# Shaping a minibinder for a Lon protease domain

A histidine stands out from a strand in the middle of this binding site, with a second histidine and several acidic side chains to one side and a stretch of loops to the other. The target is the proteolytic domain of the mitochondrial Lon protease homolog from Aspergillus fumigatus, and a 66-residue minibinder meets it with two helices.

Target sequence: TFPPGVTMGLAWTSMGGAALYVESILENALTPESRPGIDITGNLQPVMKESTQIAYSFAKSVLAKQFPENKFFEKAKLHMHCPEGAVPKDGPSAGITMATSLLSLALDHPLDPTIAMTGELTVTGKVLRIGGLREKTVAARRAGAKKIIFPADNMSDWLELPENIKDGIEGHAVSWYSEVFNILFAE

Starting binder: NRKLDRVQRLYLRFIDSLRRRSNRIGARGIRRYYRQYDRLYRRFLRSGGDDRAFRELVRFLRQIDR

Predicted structure:
Amino acid sequence: TFPPGVTMGLAWTSMGGAALYVESILENALTPESRPGIDITGNLQPVMKESTQIAYSFAKSVLAKQFPENKFFEKAKLHMHCPEGAVPKDGPSAGITMATSLLSLALDHPLDPTIAMTGELTVTGKVLRIGGLREKTVAARRAGAKKIIFPADNMSDWLELPENIKDGIEGHAVSWYSEVFNILFAE
Amino acid sequence: NRKLDRVQRLYLRFIDSLRRRSNRIGARGIRRYYRQYDRLYRRFLRSGGDDRAFRELVRFLRQIDR
């Protein structure tokens, strides 16, 4: 399994598709003097920088609503690294990946290393279409993924993929982050 | 692309090593490692994966294991 906070995302790069591993960690051990916050690294384009703030806000809202006794985000100073990798057409497609990384850390819940994901995340939890699903599916398979989570709005792209591209990997189309959560954090 | 695949596998080991040593490295050290990774990875991608950029990136990713 991955350590908590490590997630397999997907990027469409100038060299083709690639795994995009997002990591969130505590910067320091929690103490009574700890103050909440997040430092983000990665040479991110402006739209992706905005996406990191959306993911942080969204993860906090999920934790507050679904796990109200867990005060992790109220205490923890975090570092999240989101590697550069996207071409302009890919957009901010690591949103669900970043939110998942933060929730995995907050819930101390390791993620299955055979599940890859891509999708833009809105402040309300909607998962929006992305670019490069073919390239991302190939990259996911090469990285050892058995499942790929992608936006439901990309279903036509998925159906048009040749079967040899999809062999060995299950596609999971989602419209809302709650569906992503259920796939990754169930059981 | 085989070079990309190798970089990604080494990157997983690199982040695992950073995580194990995070208390010793400290917050500033963690940022420094990730900034250097970003610099080298960007160069690797923009070059189309030339051999020199690839070797430099691989060498960097392996340093932390020592």

All effects described here are computed from the interfaces of predicted structures, not measured.

The central histidine is target His81, and its neighbor is target His79. Every change is made in the binder, and each candidate is compared with the reference, the best design so far, beginning with the starting binder.

## The acidic strands and their borders

Problem: Binder Ala27, in helix 2, only grazes target Glu27. What does Ala27Leu do?

Solution: The change is predicted to be neutral and is not kept. Leucine rests against target Glu27, while binder Arg42 loses its packing on target Asn43, so gain and loss may cancel.

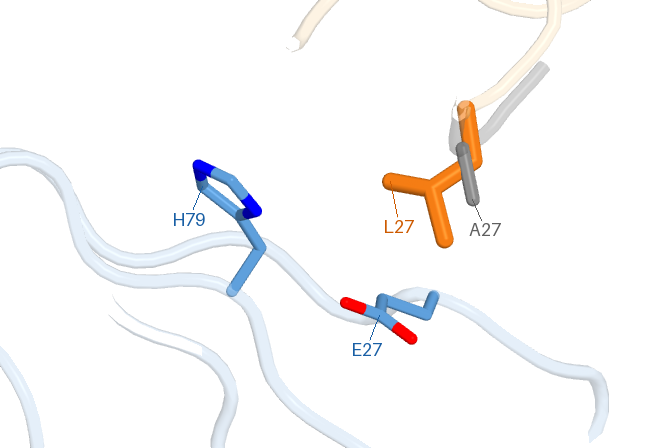
Ala27Leu beside target Glu27 and His79, with the old side chain gray, the new one orange and target residues blue. Dashes in these pictures mark polar contacts in a single prediction; the text goes by what most predictions agree on, which may be fewer bonds.

Problem: Binder Arg19, in helix 1, packs against target Pro3, forms a salt bridge with Glu23 and hydrogen-bonds to the backbone of Pro4 and Ser24. How does Arg19Lys fare?

Solution: Predicted binding stays about the same, and arginine remains. Lysine cannot be placed reliably, though retaining the positive charge may be enough.

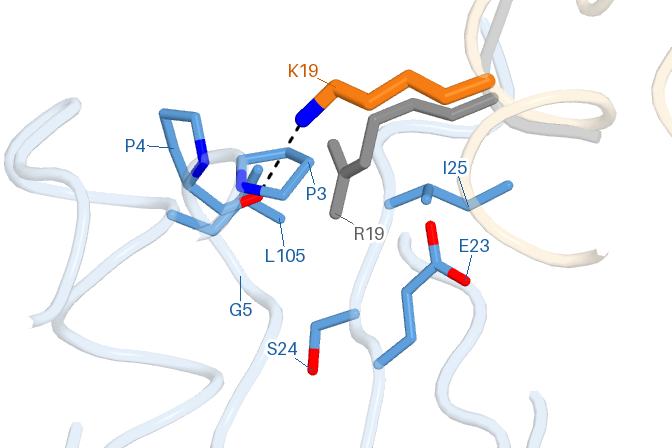
Arg19Lys with target Pro3, Pro4, Glu23 and Ser24.

Problem: Binder Ala27 still makes only a glancing contact with target Glu27. What follows from Ala27Tyr?

Solution: This too is predicted to be neutral, leaving the reference unchanged. Tyrosine hydrogen-bonds to target Glu27, Asp39 and His79, but binder Arg31 loses its salt bridge to Glu27. The new polar contacts may simply substitute for the old one.

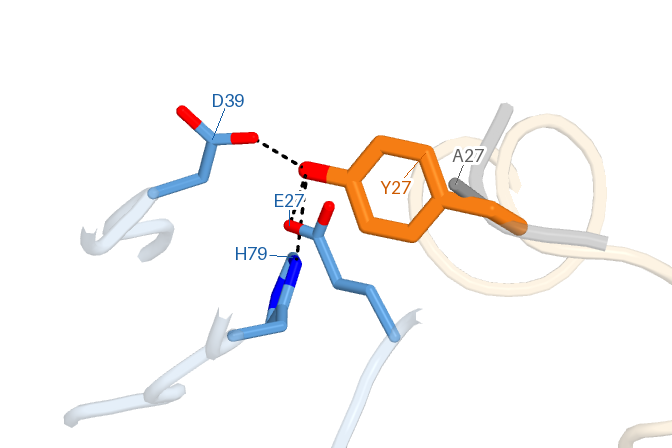
Ala27Tyr with target Glu27, Asp39 and His79.

## The central histidine and the flanking surfaces

Problem: Binder Asp38, in helix 2, hydrogen-bonds to target His81 and the backbone of Gly42. What is the effect of reversing its charge with Asp38Lys?

Solution: The change is predicted to diminish binding and is dropped. Its geometry is uncertain, but a long, positive side chain may fit poorly against this target loop.

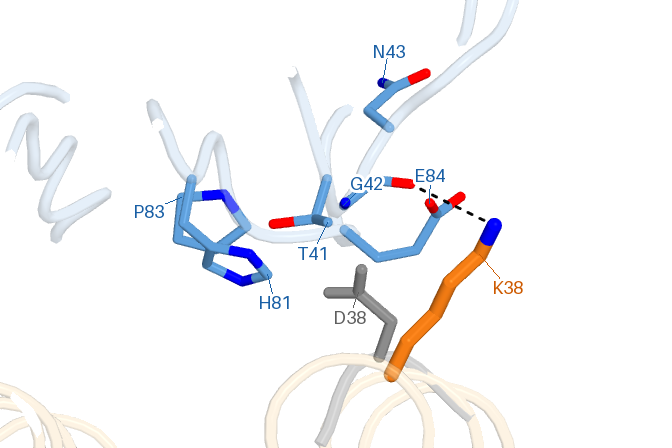
Asp38Lys with target Gly42, Asn43 and His81.

Problem: Binder Leu12, in helix 1, lies against the rings of target Phe2 and Tyr21. What happens with Leu12Val?

Solution: A neutral effect is predicted, so leucine stays. Valine is also hydrophobic, but there is no dependable structure to show whether it reaches those rings.

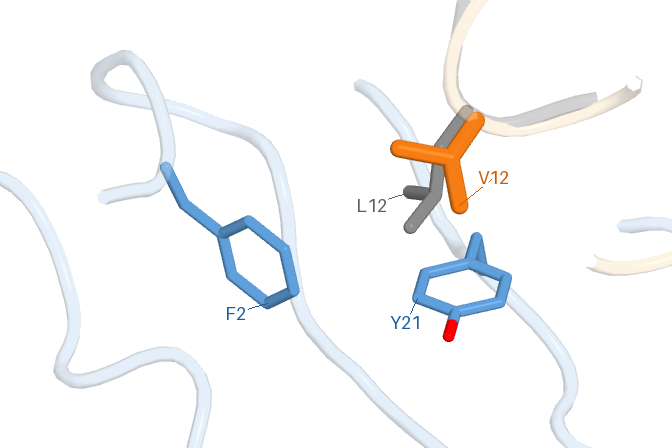
Leu12Val with target Phe2 and Tyr21.

Problem: Binder Asp38 still bonds to target Gly42 and His81. How does Asp38Ala compare?

Solution: It is predicted to be neutral and is not adopted. Alanine still touches target Gly42, while binder Tyr11 and Tyr37 gain packing on target His81, and binder Tyr41 on target Pro83. That packing may offset the missing hydrogen bonds.

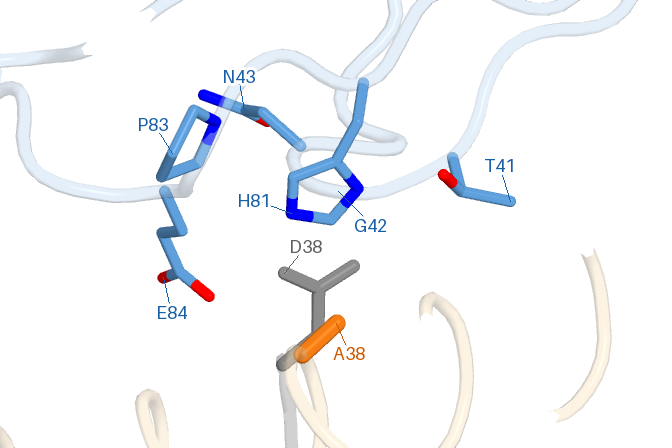
Asp38Ala with target Gly42, His81 and Pro83.

Problem: Binder Gly48, in the loop after helix 2, brushes target Met15. What does Gly48Ala do?

Solution: Binding is predicted to be essentially unchanged, and glycine stays. The added methyl seems tolerated, although its position is unresolved.

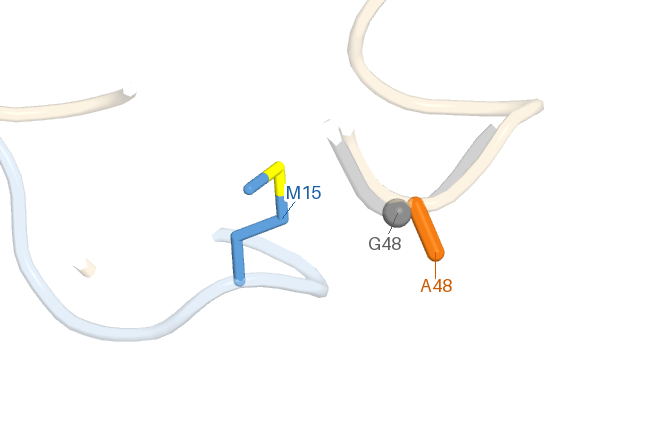
Gly48Ala near target Met15.

Problem: Binder Tyr34, in helix 2, hydrogen-bonds to target Glu23 and lies on His79 and His81. What comes of Tyr34Trp?

Solution: The change is predicted to boost binding greatly, and this candidate becomes the reference. Tryptophan keeps those contacts and adds packing on target Glu23, Ile25 and Thr41. Its larger ring probably covers the strands more fully while still offering a hydrogen-bond donor. Among other shifts, binder Tyr11 trades packing on target Pro83 for a hydrogen bond to His81.

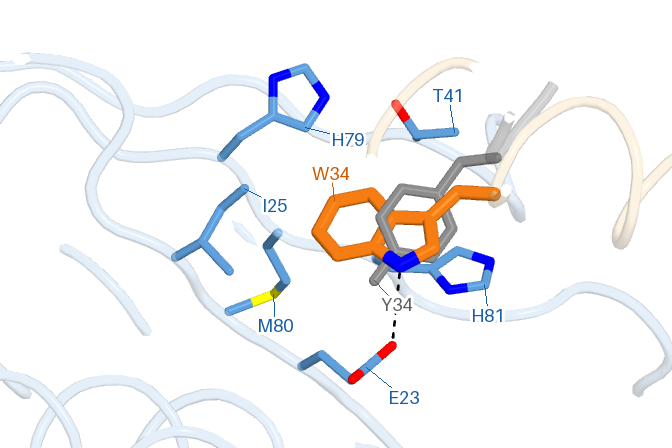
Tyr34Trp with target Glu23, Ile25, Thr41, His79 and His81.

Problem: Binder Ile15, in helix 1, nestles against target Val6, Tyr21 and Glu23. How does Ile15Pro fare?

Solution: It is predicted to be deleterious and is discarded. Of those partners, proline keeps only Tyr21, and binder Trp34 loses its hydrogen bond to target Glu23. Lost packing and proline's tendency to disturb helices probably outweigh new contacts from binder Gln8 and Tyr11.

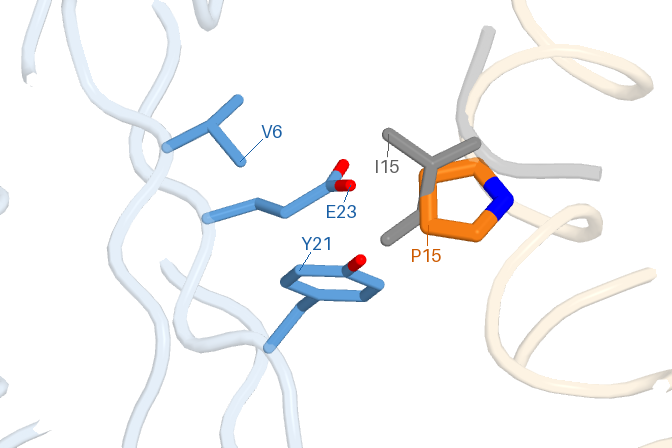
Ile15Pro with target Val6, Tyr21 and Glu23.

## The loops along helix 2

Problem: In helix 2, binder Arg42 forms a salt bridge with target Glu84, and binder Phe44 leans on target Met15. What does Arg42Ile/Phe44Tyr do?

Solution: The pair is predicted to diminish binding sharply and is not kept. Tyrosine maintains the Met15 contact, but isoleucine hardly reaches Glu84. Binder Leu4, Ile15 and Trp34 also lose contacts. The missing salt bridge is a plausible cause, though neither change is tested alone.

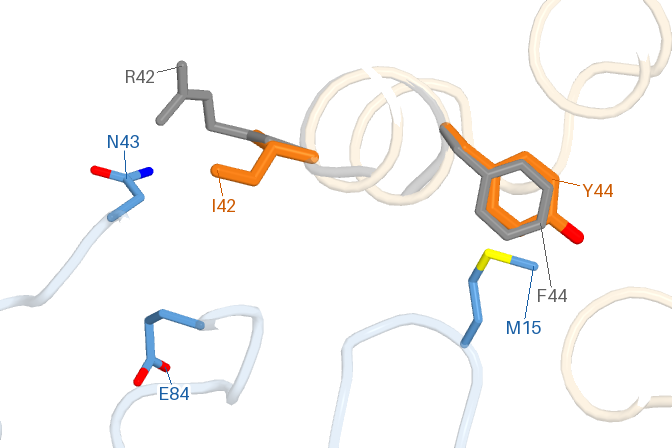
Arg42Ile/Phe44Tyr with target Met15, Asn43 and Glu84.

Problem: Binder Ala27 now sits against target Glu27, while binder Tyr41, farther along helix 2, skims target Thr13, Ala18 and Glu84. What follows from Ala27Met/Tyr41Phe?

Solution: A strongly deleterious effect is predicted, and the reference stands. Methionine contacts target Ile25, Glu27 and His79, and phenylalanine meets target Leu20. However, binder Tyr11 and Asp38 lose hydrogen bonds, and binder Trp34 leaves target Thr41. These central losses may outweigh the added packing, but cannot be assigned to either change.

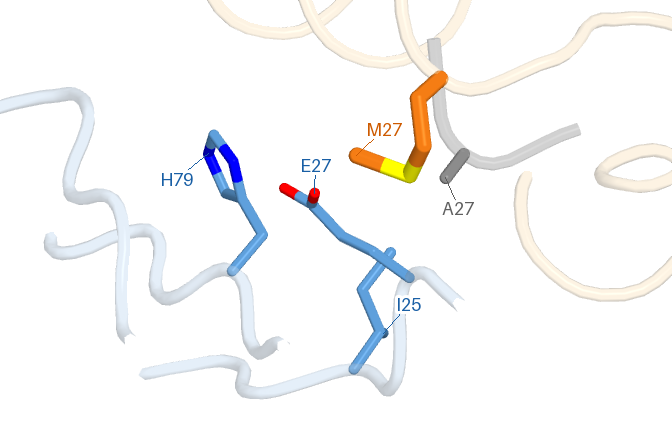
Ala27Met with target Ile25, Glu27 and His79.

Problem: Binder Gly49, in the loop after helix 2, lightly touches target Met15. What is the effect of Gly49Arg?

Solution: The change is predicted to diminish binding greatly, so glycine stays. No trustworthy contacts are available to explain this. The loop may need glycine's flexibility or lack room for arginine.

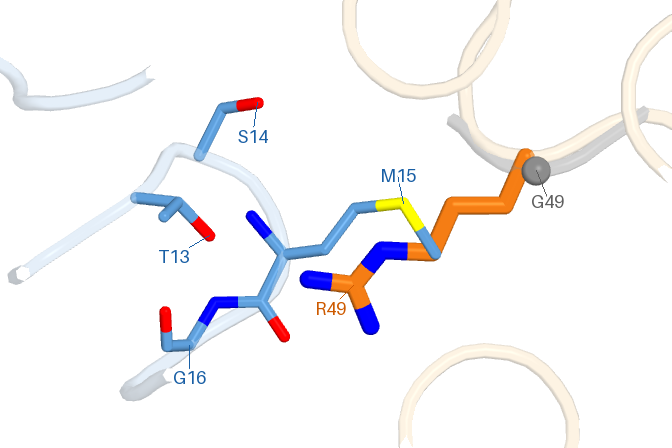
Gly49Arg laid onto the earlier design's pose, near target Thr13, Ser14, Met15 and Gly16.

## The strands beneath both helices

Problem: Binder Ile15 contacts target Val6, Tyr21 and Glu23, and binder Asp38 bonds to target Gly42 and His81. How does Ile15Gln/Asp38Asn compare?

Solution: This candidate is predicted to be highly deleterious and is set aside. Neither new side chain can be positioned with confidence. Losing hydrophobic packing at position 15 would agree with the proline result, but asparagine may contribute too.

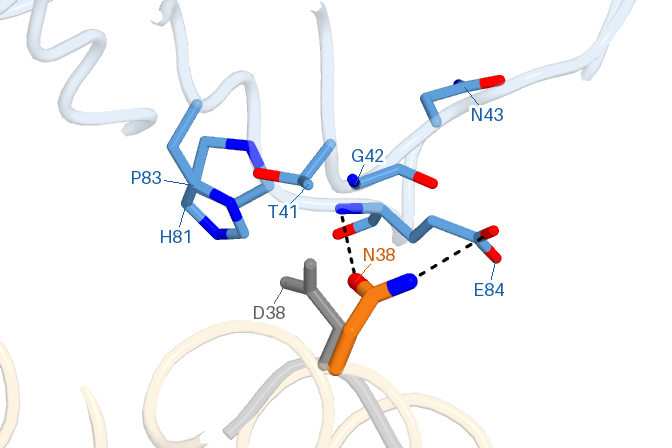
Asp38Asn with target Gly42, Asn43 and His81.

Problem: Binder Gln8, in helix 1, hydrogen-bonds to the backbone of target Ala19. What happens with Gln8Phe?

Solution: Binding is predicted to diminish steeply, and glutamine is retained. The ring's placement is uncertain, but it cannot form that hydrogen bond and may be too bulky so near the strand.

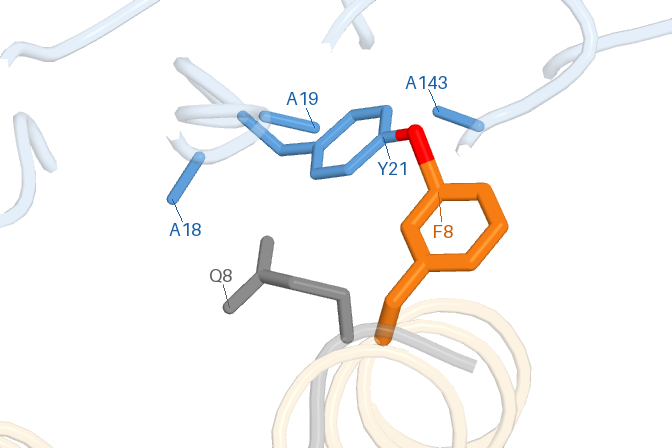
Gln8Phe with target Ala18, Ala19, Tyr21 and Ala143.

Problem: In the current reference, binder Arg19 touches target Pro3 and pairs with Glu23. What does Arg19Lys do in this setting?

Solution: Again it is predicted to be neutral and is not carried forward. Lysine keeps the Pro3 contact without the salt bridge, while binder Tyr11 gains a hydrogen bond to target Glu23, perhaps compensating.

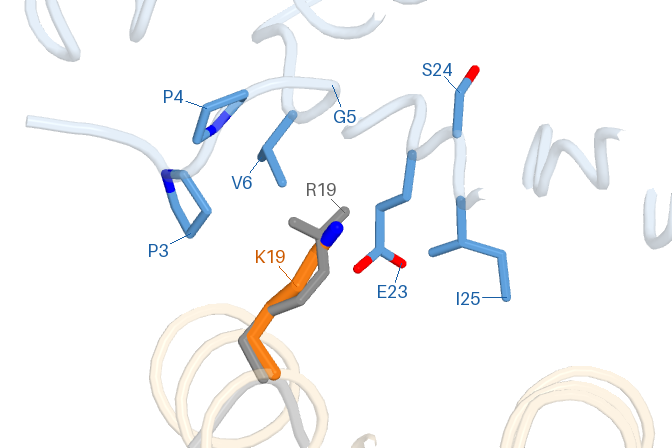
Arg19Lys with target Pro3, Val6 and Glu23.

Problem: Binder Tyr37, in helix 2, rests on target His81. What comes of Tyr37Pro?

Solution: It is predicted to be severely deleterious and is rejected. No reliable structure emerges, but proline removes the aromatic ring and probably distorts the helix carrying binder Trp34.

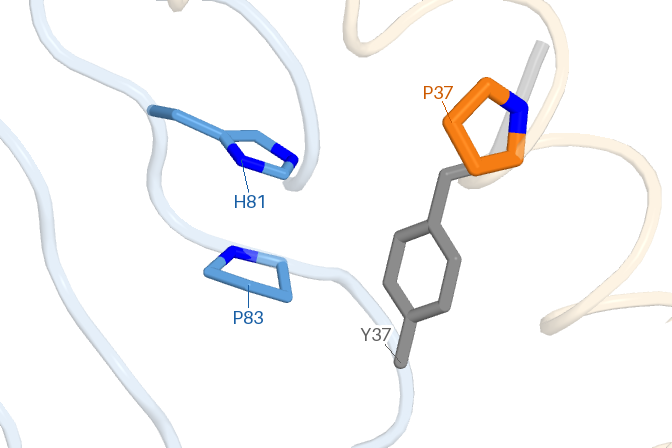
Tyr37Pro laid onto the earlier design's pose, with target His81 and Pro83.

Problem: Binder Tyr11, in helix 1, packs against target Tyr21 and hydrogen-bonds to His81. How does Tyr11His fare?

Solution: The change is predicted to be beneficial and joins Trp34 in the reference. Histidine preserves both contacts and adds packing on target Pro83, so the smaller polar ring may fit better. The contacts explain this only partly, since binder Trp34 loses contact with target Glu23, and binder Ile15 with target Tyr21.

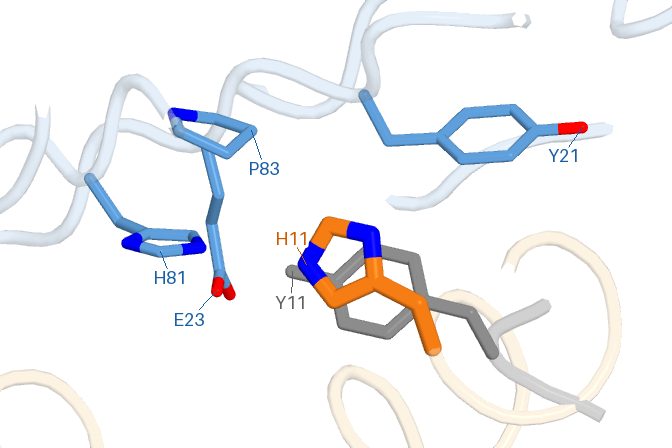
Tyr11His with target Tyr21, Glu23, His81 and Pro83.

Problem: In helix 2, binder Ala27 touches target Glu27. Binder Arg31 forms a salt bridge with that glutamate and lies on target His79, near the like charge of target Lys77. What does Ala27Ile/Arg31Lys do?

Solution: Together the changes are predicted to boost binding, and both are kept. Isoleucine packs against target Glu27 and His79. Lysine bridges to target Glu27 and Asp39 and contacts Thr41 and His79, without the close approach to Lys77. Better charge pairing and added packing may both help, but their contributions cannot be separated.

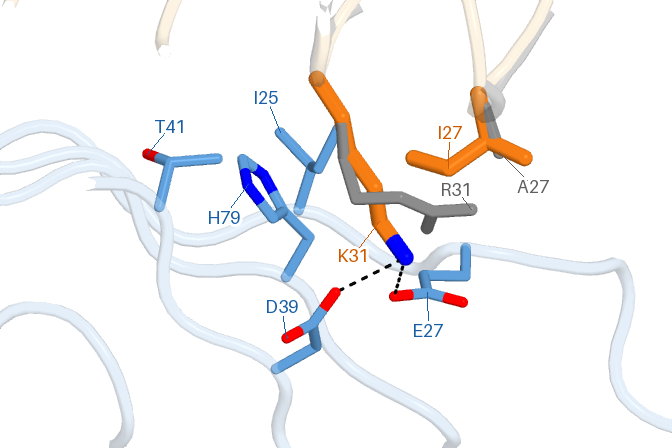
Ala27Ile/Arg31Lys with target Glu27, Asp39, Thr41 and His79.

## The whole interface

The best design overall carries Tyr11His/Ala27Ile/Arg31Lys/Tyr34Trp. It is predicted to bind far better than the starting binder, and its interface is modelled with confidence.

Final binder: NRKLDRVQRLHLRFIDSLRRRSNRIGIRGIKRYWRQYDRLYRRFLRSGGDDRAFRELVRFLRQIDR

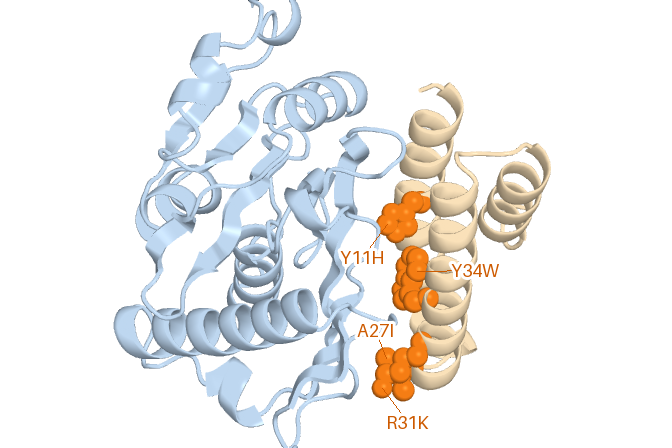
The final complex, with the target pale blue, the binder pale orange and side chains that differ from the start as orange spheres.

At the center, the predictions favor a large aromatic ring at binder position 34, where tryptophan gives the largest gain and ends up against target Thr41 and His81. They also favor histidine at 11, hydrogen-bonded to target His81, with binder Tyr37 packing alongside. Toward target Glu27 and Asp39, the preferred combination is isoleucine at 27 with lysine at 31. Enlarging position 27 alone to leucine or tyrosine brings no predicted gain.

Around this core, the predictions favor keeping binder Gln8 for its bond to the target backbone, hydrophobic Ile15 on the strands and Gly49 in the loop. Binder Leu4, Phe44 and Leu45 surround target Met15, and binder Asp5 pairs with target Arg142, although none is tested alone. Binder positions 12, 19, 38 and 48 tolerate valine, lysine, alanine and alanine, respectively.

The predictions disfavor proline at helical positions 15 and 37, phenylalanine at 8, lysine at 38 and arginine at 49. They also weigh against Arg42Ile/Phe44Tyr, Ala27Met/Tyr41Phe and Ile15Gln/Asp38Asn as pairs. Overall, they favor intact helices that lay rings around the target's central histidine and bring a positive charge to its acidic edge.